Minibinder design against a Streptomyces AraC family regulator

The target was an AraC family transcriptional regulator from Streptomyces, possibly just one domain of it. Its site was a largely helical surface where arginines bordered an exposed phenylalanine.

Target sequence: MTSPSVNQAILRVVEEMHEHLDQELTIDDMARVAMFSKFHFTRIFRHTTGTSPRRFLSALRIQEAKRLLVSTDMSVADVSSRVGYSSVGTFSTRFKTCVGVSPSMYRESGGDVSALGPVPVRTGDEGPAPLAIRGRVVLPGDRPLGQVFIGLFPSAILQGRPVRHTVMDGPGPFQLHDVPPGTWHVLAYSVPYGTPLPAGRGGYAPDTLSVGRYGPVTVQPGVAVLPADIVLRPADPLDPPILVALSGRDLHAPAAA

Starting binder, 91 residues: SELKNKTVIISKKILEKLTDDQFEEFDDLVDKLEDQAKQLGIDSDLKFETDEEGNIVAKLTSEEAEKAFEKVKDYLRSVLSEEDYKKLFER

Structure prediction before any mutation:
């Protein structure tokens, strides 16, 4: 973890992003706000938040778009302009990539739509062992109990369809089966049992959302993967938003397989 | 091959000429190379730091690290003018 003064500098940048979603906020502008050199800023930002400054800003734009689509009658074109896109086509493509469904579908569902798709049918451990990631998720006793989503993503942002996922009734051991070779991030979050989705302005209230991550991990044949142990903690402004569309069914009904 | 200590200074002044898109691509490349070095257990051989003036200090202590750094030089050569590229390694 970074020092408190470094965290405050990065928080100032994230606050600046929130205030100027519709504007071009350059890396130079962000570095000036943080009072770091450009390169030092980007390295610190990535170590602190898990992603690059521009990817973080892009994620915040999509999060606001999710909110506007469900809380207003603005057209998709107007939403795209409000969150800083000059092209509705580019916006719609980015939204679908990050959220997993089109802006229109997201609006139509009121935000209660799943990007996860059908639960894969699991085969037993017959034959050669497939590549897997396993670990344990801990939810500290001061956090409310809830279901735990765990997903495997190519980046440190909960966006797009996870390569693999599981939902557990609570903290404990997990396994992601049939993991393809590659470099992945294990991303996890939990909300209290019975929490409606979406909560608040396109996201969960900070005092209800617990998050954690492990990675990057490289998965390849013949190479053992260390346990991906995750201790959940309260989400904070330095965490990237949760972009992938998840319905109440995804979090309140454990995976069938 | 024999271990070598090599320090390369990448000028802040010249890097500031990159567009935001180019700088993000540069940062992504550095991050990718550091991750690959860590996975191969050679992360001590490839380090990118910043000096007090904001220049990048690349410390390269193996042939593998030097090879990885050539990817950085190739990228910078592709996006900078020949004049600026030559100046990149001066303080």
């Amino acid at each position: 973890m970074t020092s408190p003064s470094v965290n405050q500098a990065i928080l100032r940048v994230v606050e600046e992003m929130h205030e100027h979603l519709d504007q071009e906020l350059t890396i130079d502008d962000m570095a000036r706000v943080a009072m770091f050199s450009k390169f030092h800023f980007t390295r610190i930002f990535r170590h602190t938040t898990g992603t690059s400054p521009r990817r973080f800003l892009s994620a915040l734009r999509i999060q606001e778009a999710k909110r506007l689509l469900v809380s207003t009658d603005m057209s998709v074109a107007d939403v795209s302009s409000r969150v800083g896109y000059s092209s509705v086509g580019t916006f719609s493509t980015r939204f679908k990539t990050c959220v997993g469904v089109s802006p229109s579908m997201y609006r139509e569902s009121g935000g209660d739509v799943s990007a996860l798709g059908p639960v894969p049918v699991r085969t037993g451990d017959e034959g050669p062992a497939p590549l897997a990631i396993r670990g344990r998720v801990v939810l500290p006793g001061d956090r409310p109990l809830g279901q735990v989503f765990i997903g495997l993503f190519p980046s440190a942002i909960l966006q797009g369809r996870p390569v693999r996922h599981t939902v557990m009734d609570g903290p404990g051991p997990f396994q992601l089966h049939d993991v393809p070779p590659g470099t992945w991030h294990v991303l996890a979050y939990s909300v209290p049992y019975g929490t409606p989705l979406p909560a608040g302005r396109g996201g969960y209230a900070p005092d209800t959302l617990s998050v954690g991550r492990y990675g990057p991990v490289t998965v390849q044949p013949g190479v053992a993967v260390l346990p991906a142990d995750i201790v959940l903690r309260p989400a904070d402004p330095l965490d990237p938003p949760i972009l992938v569309a998840l319905s109440g069914r995804d979090l309140h009904a454990p995976a069938a397989a | 091959s024999e271990l070598k200590n090599k320090t390369v200074i990448i000028s802040k002044k010249i890097l500031e000429k990159l567009t935001d898109d180019q700088f993000e691509e540069f940062d992504d490349l550095v991050d990718k190379l550091e991750d690959q070095a860590k996975q191969l257990g050679i992360d001590s051989d490839l380090k990118f730091e910043t000096d007090e003036e904001g220049n990048i200090v690349a410390k390269l202590t193996s042939e593998e690290a030097e090879k990885a750094f050539e990817k950085v030089k190739d990228y910078l050569r592709s996006v900078l003018s020949e004049e600026d590229y030559k100046k990149l390694f001066e303080r």

The binder met the site mainly through its second helix. Binding was never measured; all structures and outcomes here were computed. Each trial was compared with the parent, the best design up to then.

1. Val30Ala shortened a second-helix side chain that rested on the target's Phe39. It came out behind in the prediction. Alanine only grazed the target's Arg43, and probably left the phenyl ring less well covered.

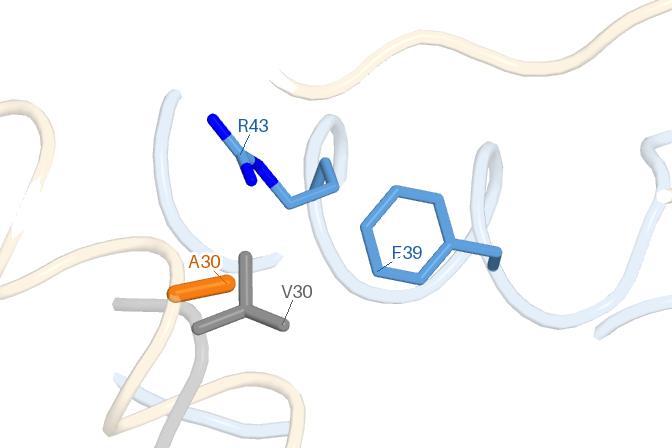
Val30Ala beside the target's Phe39 and Arg43, with the old side chain gray, the new one orange and target residues blue. Here and below, any dashes link polar atoms that lie close in one sampled model; only those that persist from model to model count as bonds in the text.

2. Asp27Pro replaced a mid-helix aspartate that hydrogen-bonded to the target's Thr42 and formed salt bridges with Arg43 and Arg46. The predicted effect was negative. Proline lay against the target's Phe39, Thr42 and Arg43 but offered no charge, and may also have strained the helix.

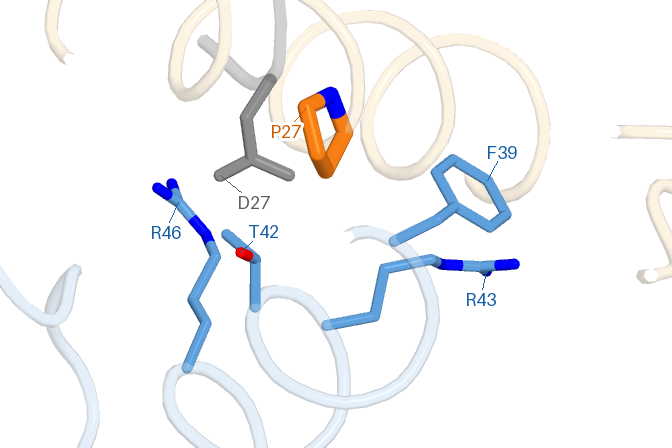
Asp27Pro with the target's Phe39, Thr42, Arg43 and Arg46.

3. Asp35His changed a residue farther along that helix, which just brushed the target's Pro216. This design came out ahead in the prediction and became the parent. Histidine packed against the proline, its ring probably suiting that nonpolar surface better than a carboxylate.

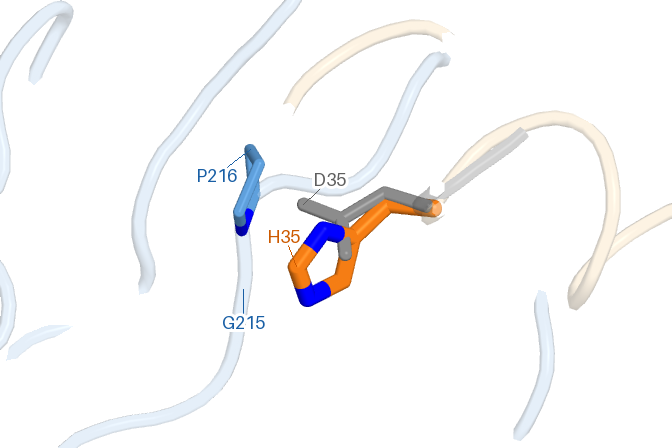
Asp35His near the target's Gly215 and Pro216, with the old binder laid onto the new pose.

4. Glu16Asn altered a first-helix residue with no lasting target contact. The predicted effect was positive, and the substitution was carried forward. Asparagine only skimmed the target's Lys38, while the binder's Asp20 lost its salt bridge to the target's Arg54. These contacts did not explain the gain.

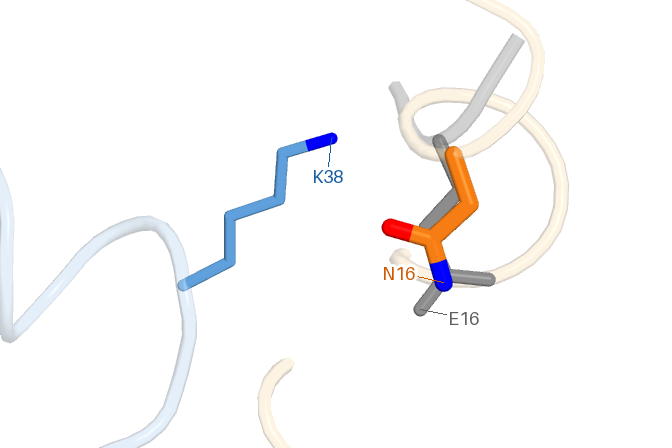
Asp20's neighbourhood at Glu16Asn, with the target's Lys38.

5. Asp20Leu was combined with His35Ile. Asp20 had touched the target's Thr26, Ile27 and Arg54 and hydrogen-bonded to the Ile27 backbone; His35 had lain on the target's Pro216. The pair came out far behind in the prediction, and the binder could not be placed reliably. Leucine's side chain cannot make that hydrogen bond, a plausible cause, though neither substitution was tested alone.

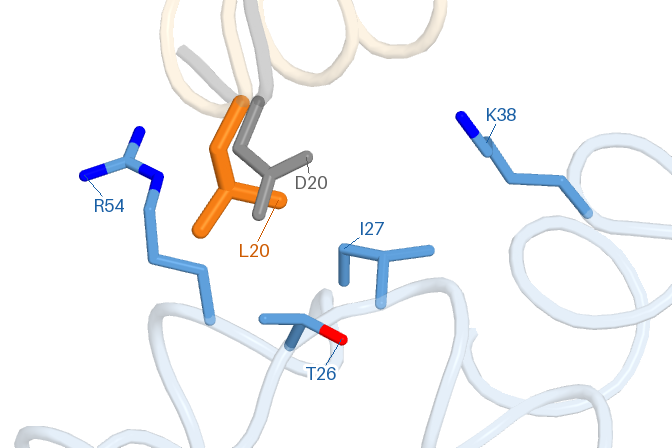
Asp20Leu with the target's Thr26, Ile27, Lys38 and Arg54.

6. Asp21Glu and Asp28Gln changed two salt-bridging residues on the second helix, the first paired with the target's Arg54 and the second with Arg46 and Arg55. The predicted effect was strongly negative. Glu21 barely reached Arg54, and Gln28 barely reached Arg55. The binder's Glu24 and Asp27 also lost bridges to the target's Arg55 and Arg43, respectively. Removing the charge at 28 may have unsettled the wider network.

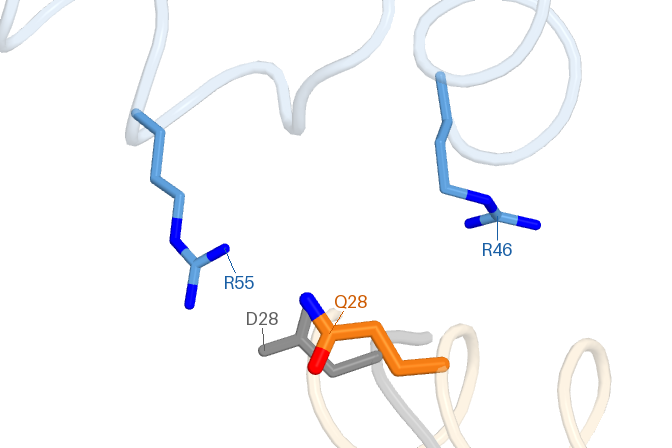
Asp28Gln with the target's Arg46 and Arg55.

7. Lys6Pro fell in the first strand, where lysine had no steady contact with the target. The predicted effect was neutral, and the parent stayed. Proline made no steady contact either, consistent with a position away from the interface.

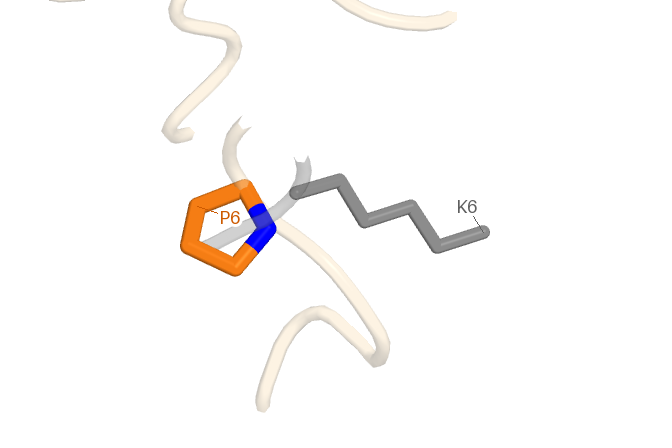
Lys6Pro, with no target residue near enough to draw.

8. Leu18His came with Asp31Ile. Leu18, in a loop, had grazed the target's Lys38; Asp31 had bridged to the target's Arg43 and leaned on Arg46. In the prediction this design came out far behind. His18 had no stable contact, and Ile31 kept only the Arg46 packing. The bridges from the binder's Glu24 to the target's Arg55 and from Asp27 to Arg43 also disappeared. Lost charge was a likely contributor, although the loop change could not be excluded.

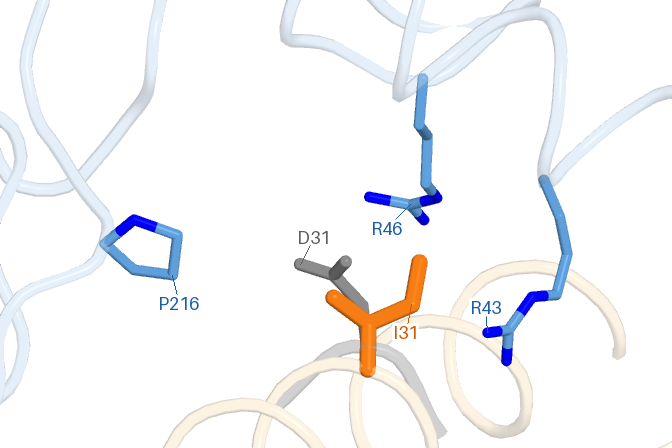
Asp31Ile with the target's Arg43, Arg46 and Pro216.

9. Asp21Glu was paired with Ile56Val. Asp21 had bridged to the target's Arg54, and Ile56, in the third strand, had touched the target's Phe39. Together they came out ahead in the prediction, and both entered the parent. Val56 still met Phe39; Glu21 hardly touched Arg54, but the binder's Glu24 now packed against that arginine. Neither substitution could be credited alone, though the result pointed to Asp28Gln as the likelier problem in trial 6.

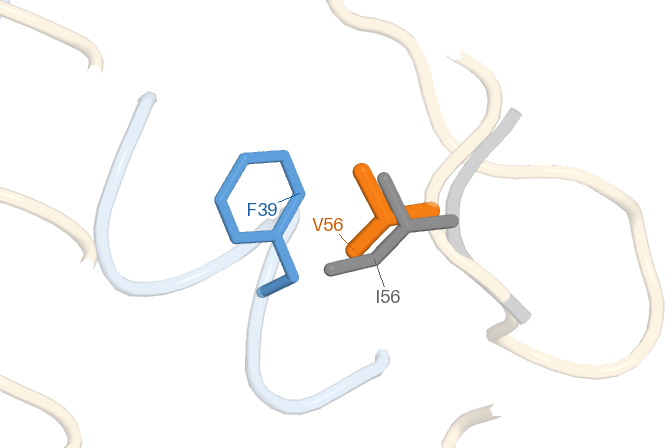
Ile56Val with the target's Phe39.

10. Asp28Tyr put an aromatic ring in place of the aspartate bridging the target's Arg46 and Arg55. The predicted effect was large and negative. Tyrosine lay against Arg46, but both bridges went, as did those from the binder's Glu24 to the target's Arg55 and from Asp27 to Arg43. As with glutamine, an uncharged side chain here apparently could not hold the network together.

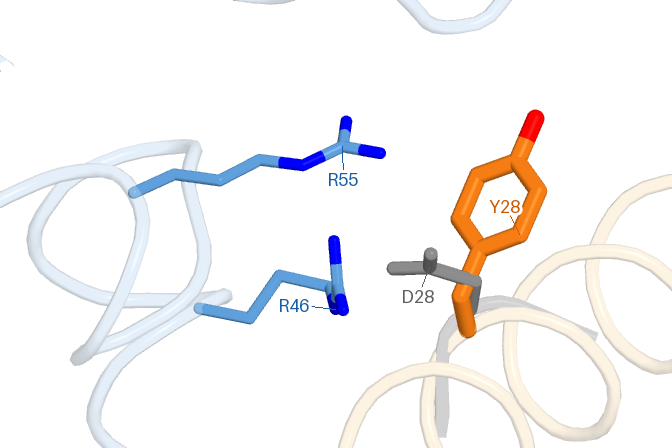
Asp28Tyr with the target's Arg46 and Arg55.

11. Asp20Pro and Phe23Leu were made together. Asp20 had contacted the target's Thr26 and Ile27, including the backbone hydrogen bond, and Phe23 had nestled among the target's Ile27, Lys38, Phe39 and Thr42. The variant came out behind in the prediction. Pro20 held no steady contact and Leu23 reached only Phe39, so either the missing bond or the poorer filling could have been responsible.

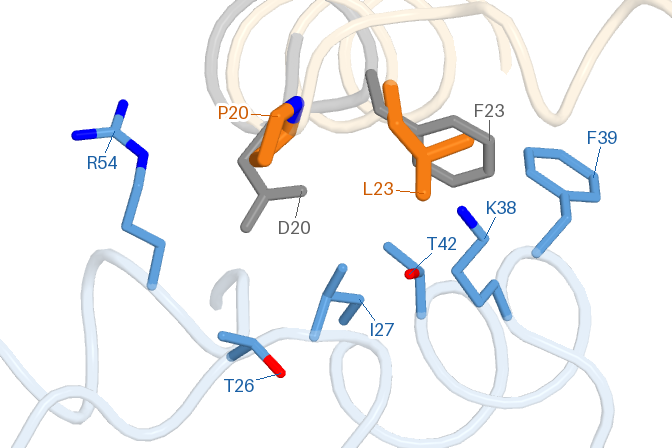
Phe23Leu and Asp20Pro with the target's Thr26, Ile27, Lys38, Phe39, Thr42 and Arg54.

12. Asp27Asn accompanied Val56Ile, a return to the starting residue. Asp27 had bridged to the target's Arg43 and Arg46, and Val56 had touched the target's Phe39. Their joint predicted effect was negative. Ile56 kept its contact, whereas Asn27 settled against the target's Phe39 and Thr42 without either bridge. Asparagine's similar shape suggested that charge mattered, though the reversion may have contributed.

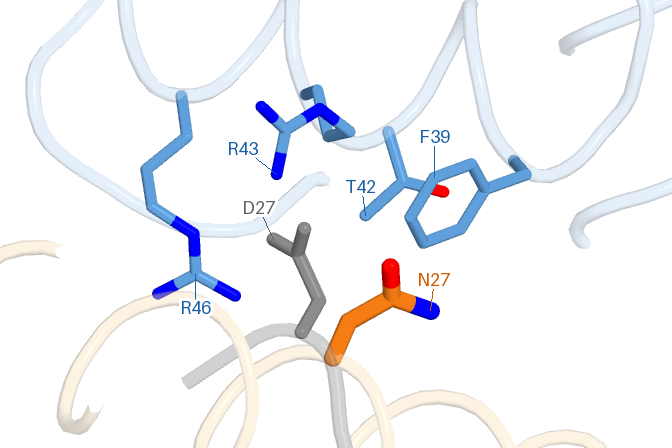
Asp27Asn with the target's Phe39, Thr42, Arg43 and Arg46.

13. Asp27Leu placed a hydrophobic side chain where aspartate had paired with the target's Arg43 and Arg46. It came out behind the parent in the prediction. Leucine packed against the target's Phe39, Thr42 and Arg43, and the binder's Asp31 picked up a bridge to Arg46, but Glu24 lost its bridge to the target's Arg55. The added packing apparently did not repay the lost charge.

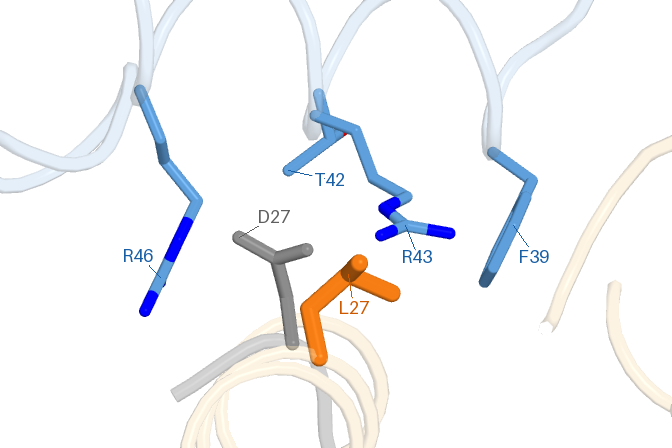
Asp27Leu with the target's Phe39, Thr42, Arg43 and Arg46.

14. Phe26Leu and Glu34Asp shortened two second-helix side chains, which had respectively touched the target's Phe39 and bridged to its Arg43. The predicted effect was negative. Leu26 still met Phe39, but Asp34 made no lasting contact, and the binder's Asp31 also lost its Arg43 bridge. Shorter reach or thinner packing could each have mattered.

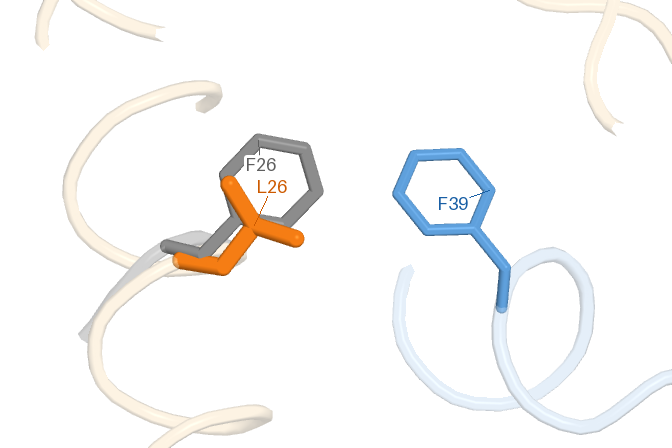
Phe26Leu with the target's Phe39.

15. Glu34Gln removed the charge from the glutamate bridging the target's Arg43 while keeping its length. The prediction came out about level, and the parent was retained. Glutamine hydrogen-bonded to the same arginine, suggesting that a polar group within reach was enough here.

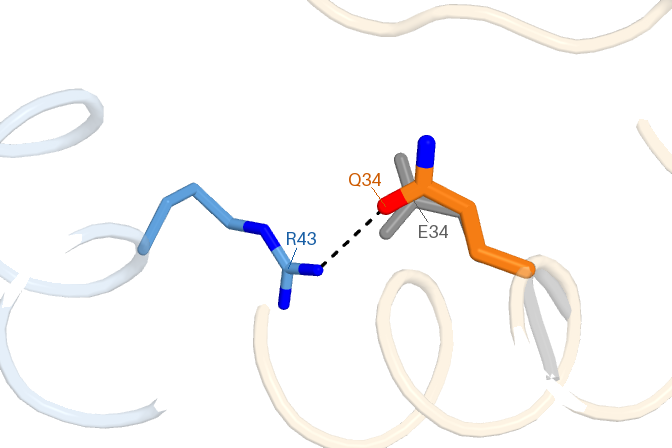
Glu34Gln with the target's Arg43.

16. Asp27Ile exchanged the aspartate bridging the target's Arg43 and Arg46 for a branched hydrocarbon. This design came out behind in the prediction. Like leucine, isoleucine lay against the target's Phe39, Thr42 and Arg43. Every replacement tried here lacked a negative charge, the simplest explanation for their shared outcome.

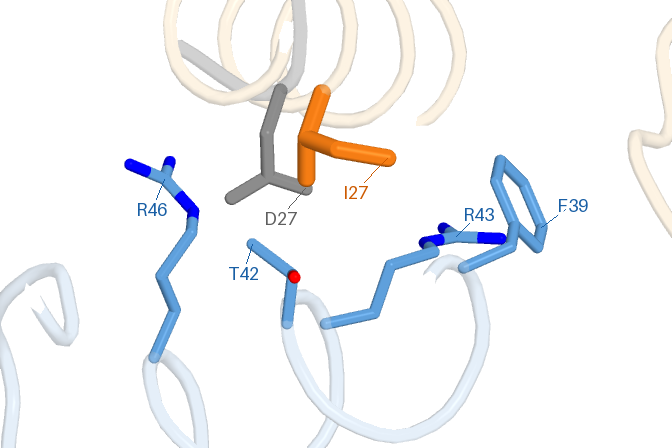
Asp27Ile with the target's Phe39, Thr42, Arg43 and Arg46.

17. Asp20Glu was joined by Glu24Met. Asp20 had touched the target's Thr26 and bonded to its Ile27 backbone; the binder's Glu24 had hydrogen-bonded to the target's Ser52 and bridged to Arg54 and Arg55. For the pair, the predicted effect was negative. Glu20 preserved the aspartate's contacts, while Met24 merely packed against the target's Ile27 and Arg54. That made the lost polar contacts at 24 the likelier cause, though it was not isolated.

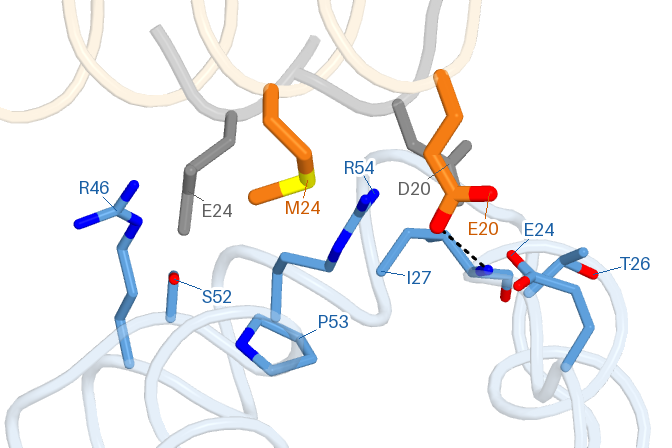
Glu24Met and Asp20Glu with the target's Thr26, Ile27, Arg46, Ser52 and Arg54.

The best design was the parent from trial 9, carrying Glu16Asn, Asp21Glu, Asp35His and Ile56Val. It came out far ahead of the start in the prediction, with a confidently modelled interface in which its Gln36 and Gln39 also hydrogen-bonded to the target's Thr218.

Final sequence: SELKNKTVIISKKILNKLTDEQFEEFDDLVDKLEHQAKQLGIDSDLKFETDEEGNVVAKLTSEEAEKAFEKVKDYLRSVLSEEDYKKLFER

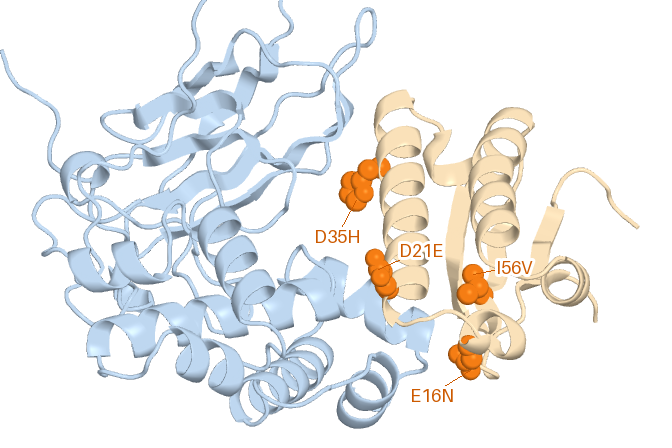
The final complex, with the target pale blue, the binder pale orange and side chains that differ from the start as orange spheres.

Overall, the predictions favored an acidic helix face against the target's Arg43, Arg46, Arg54 and Arg55. The case was clearest for the binder's Asp27 and Asp28; Glu24 and Asp31 were supported only by paired substitutions. Position 34 accepted a neutral amide of glutamate's length, and the salt bridge at 21 was dispensable.

Around the target's Phe39, the predictions favored nonpolar cover from the binder's Phe23, Phe26, Val30, Phe48 and Val56. At the edges, they favored the binder's His35 against the target's Pro216 and, less certainly, a carboxylate at 20 for the target's Ile27 backbone. The changes to avoid were shrinking the binder's Val30 to alanine and trading its central acids for uncharged side chains, even ones that added packing.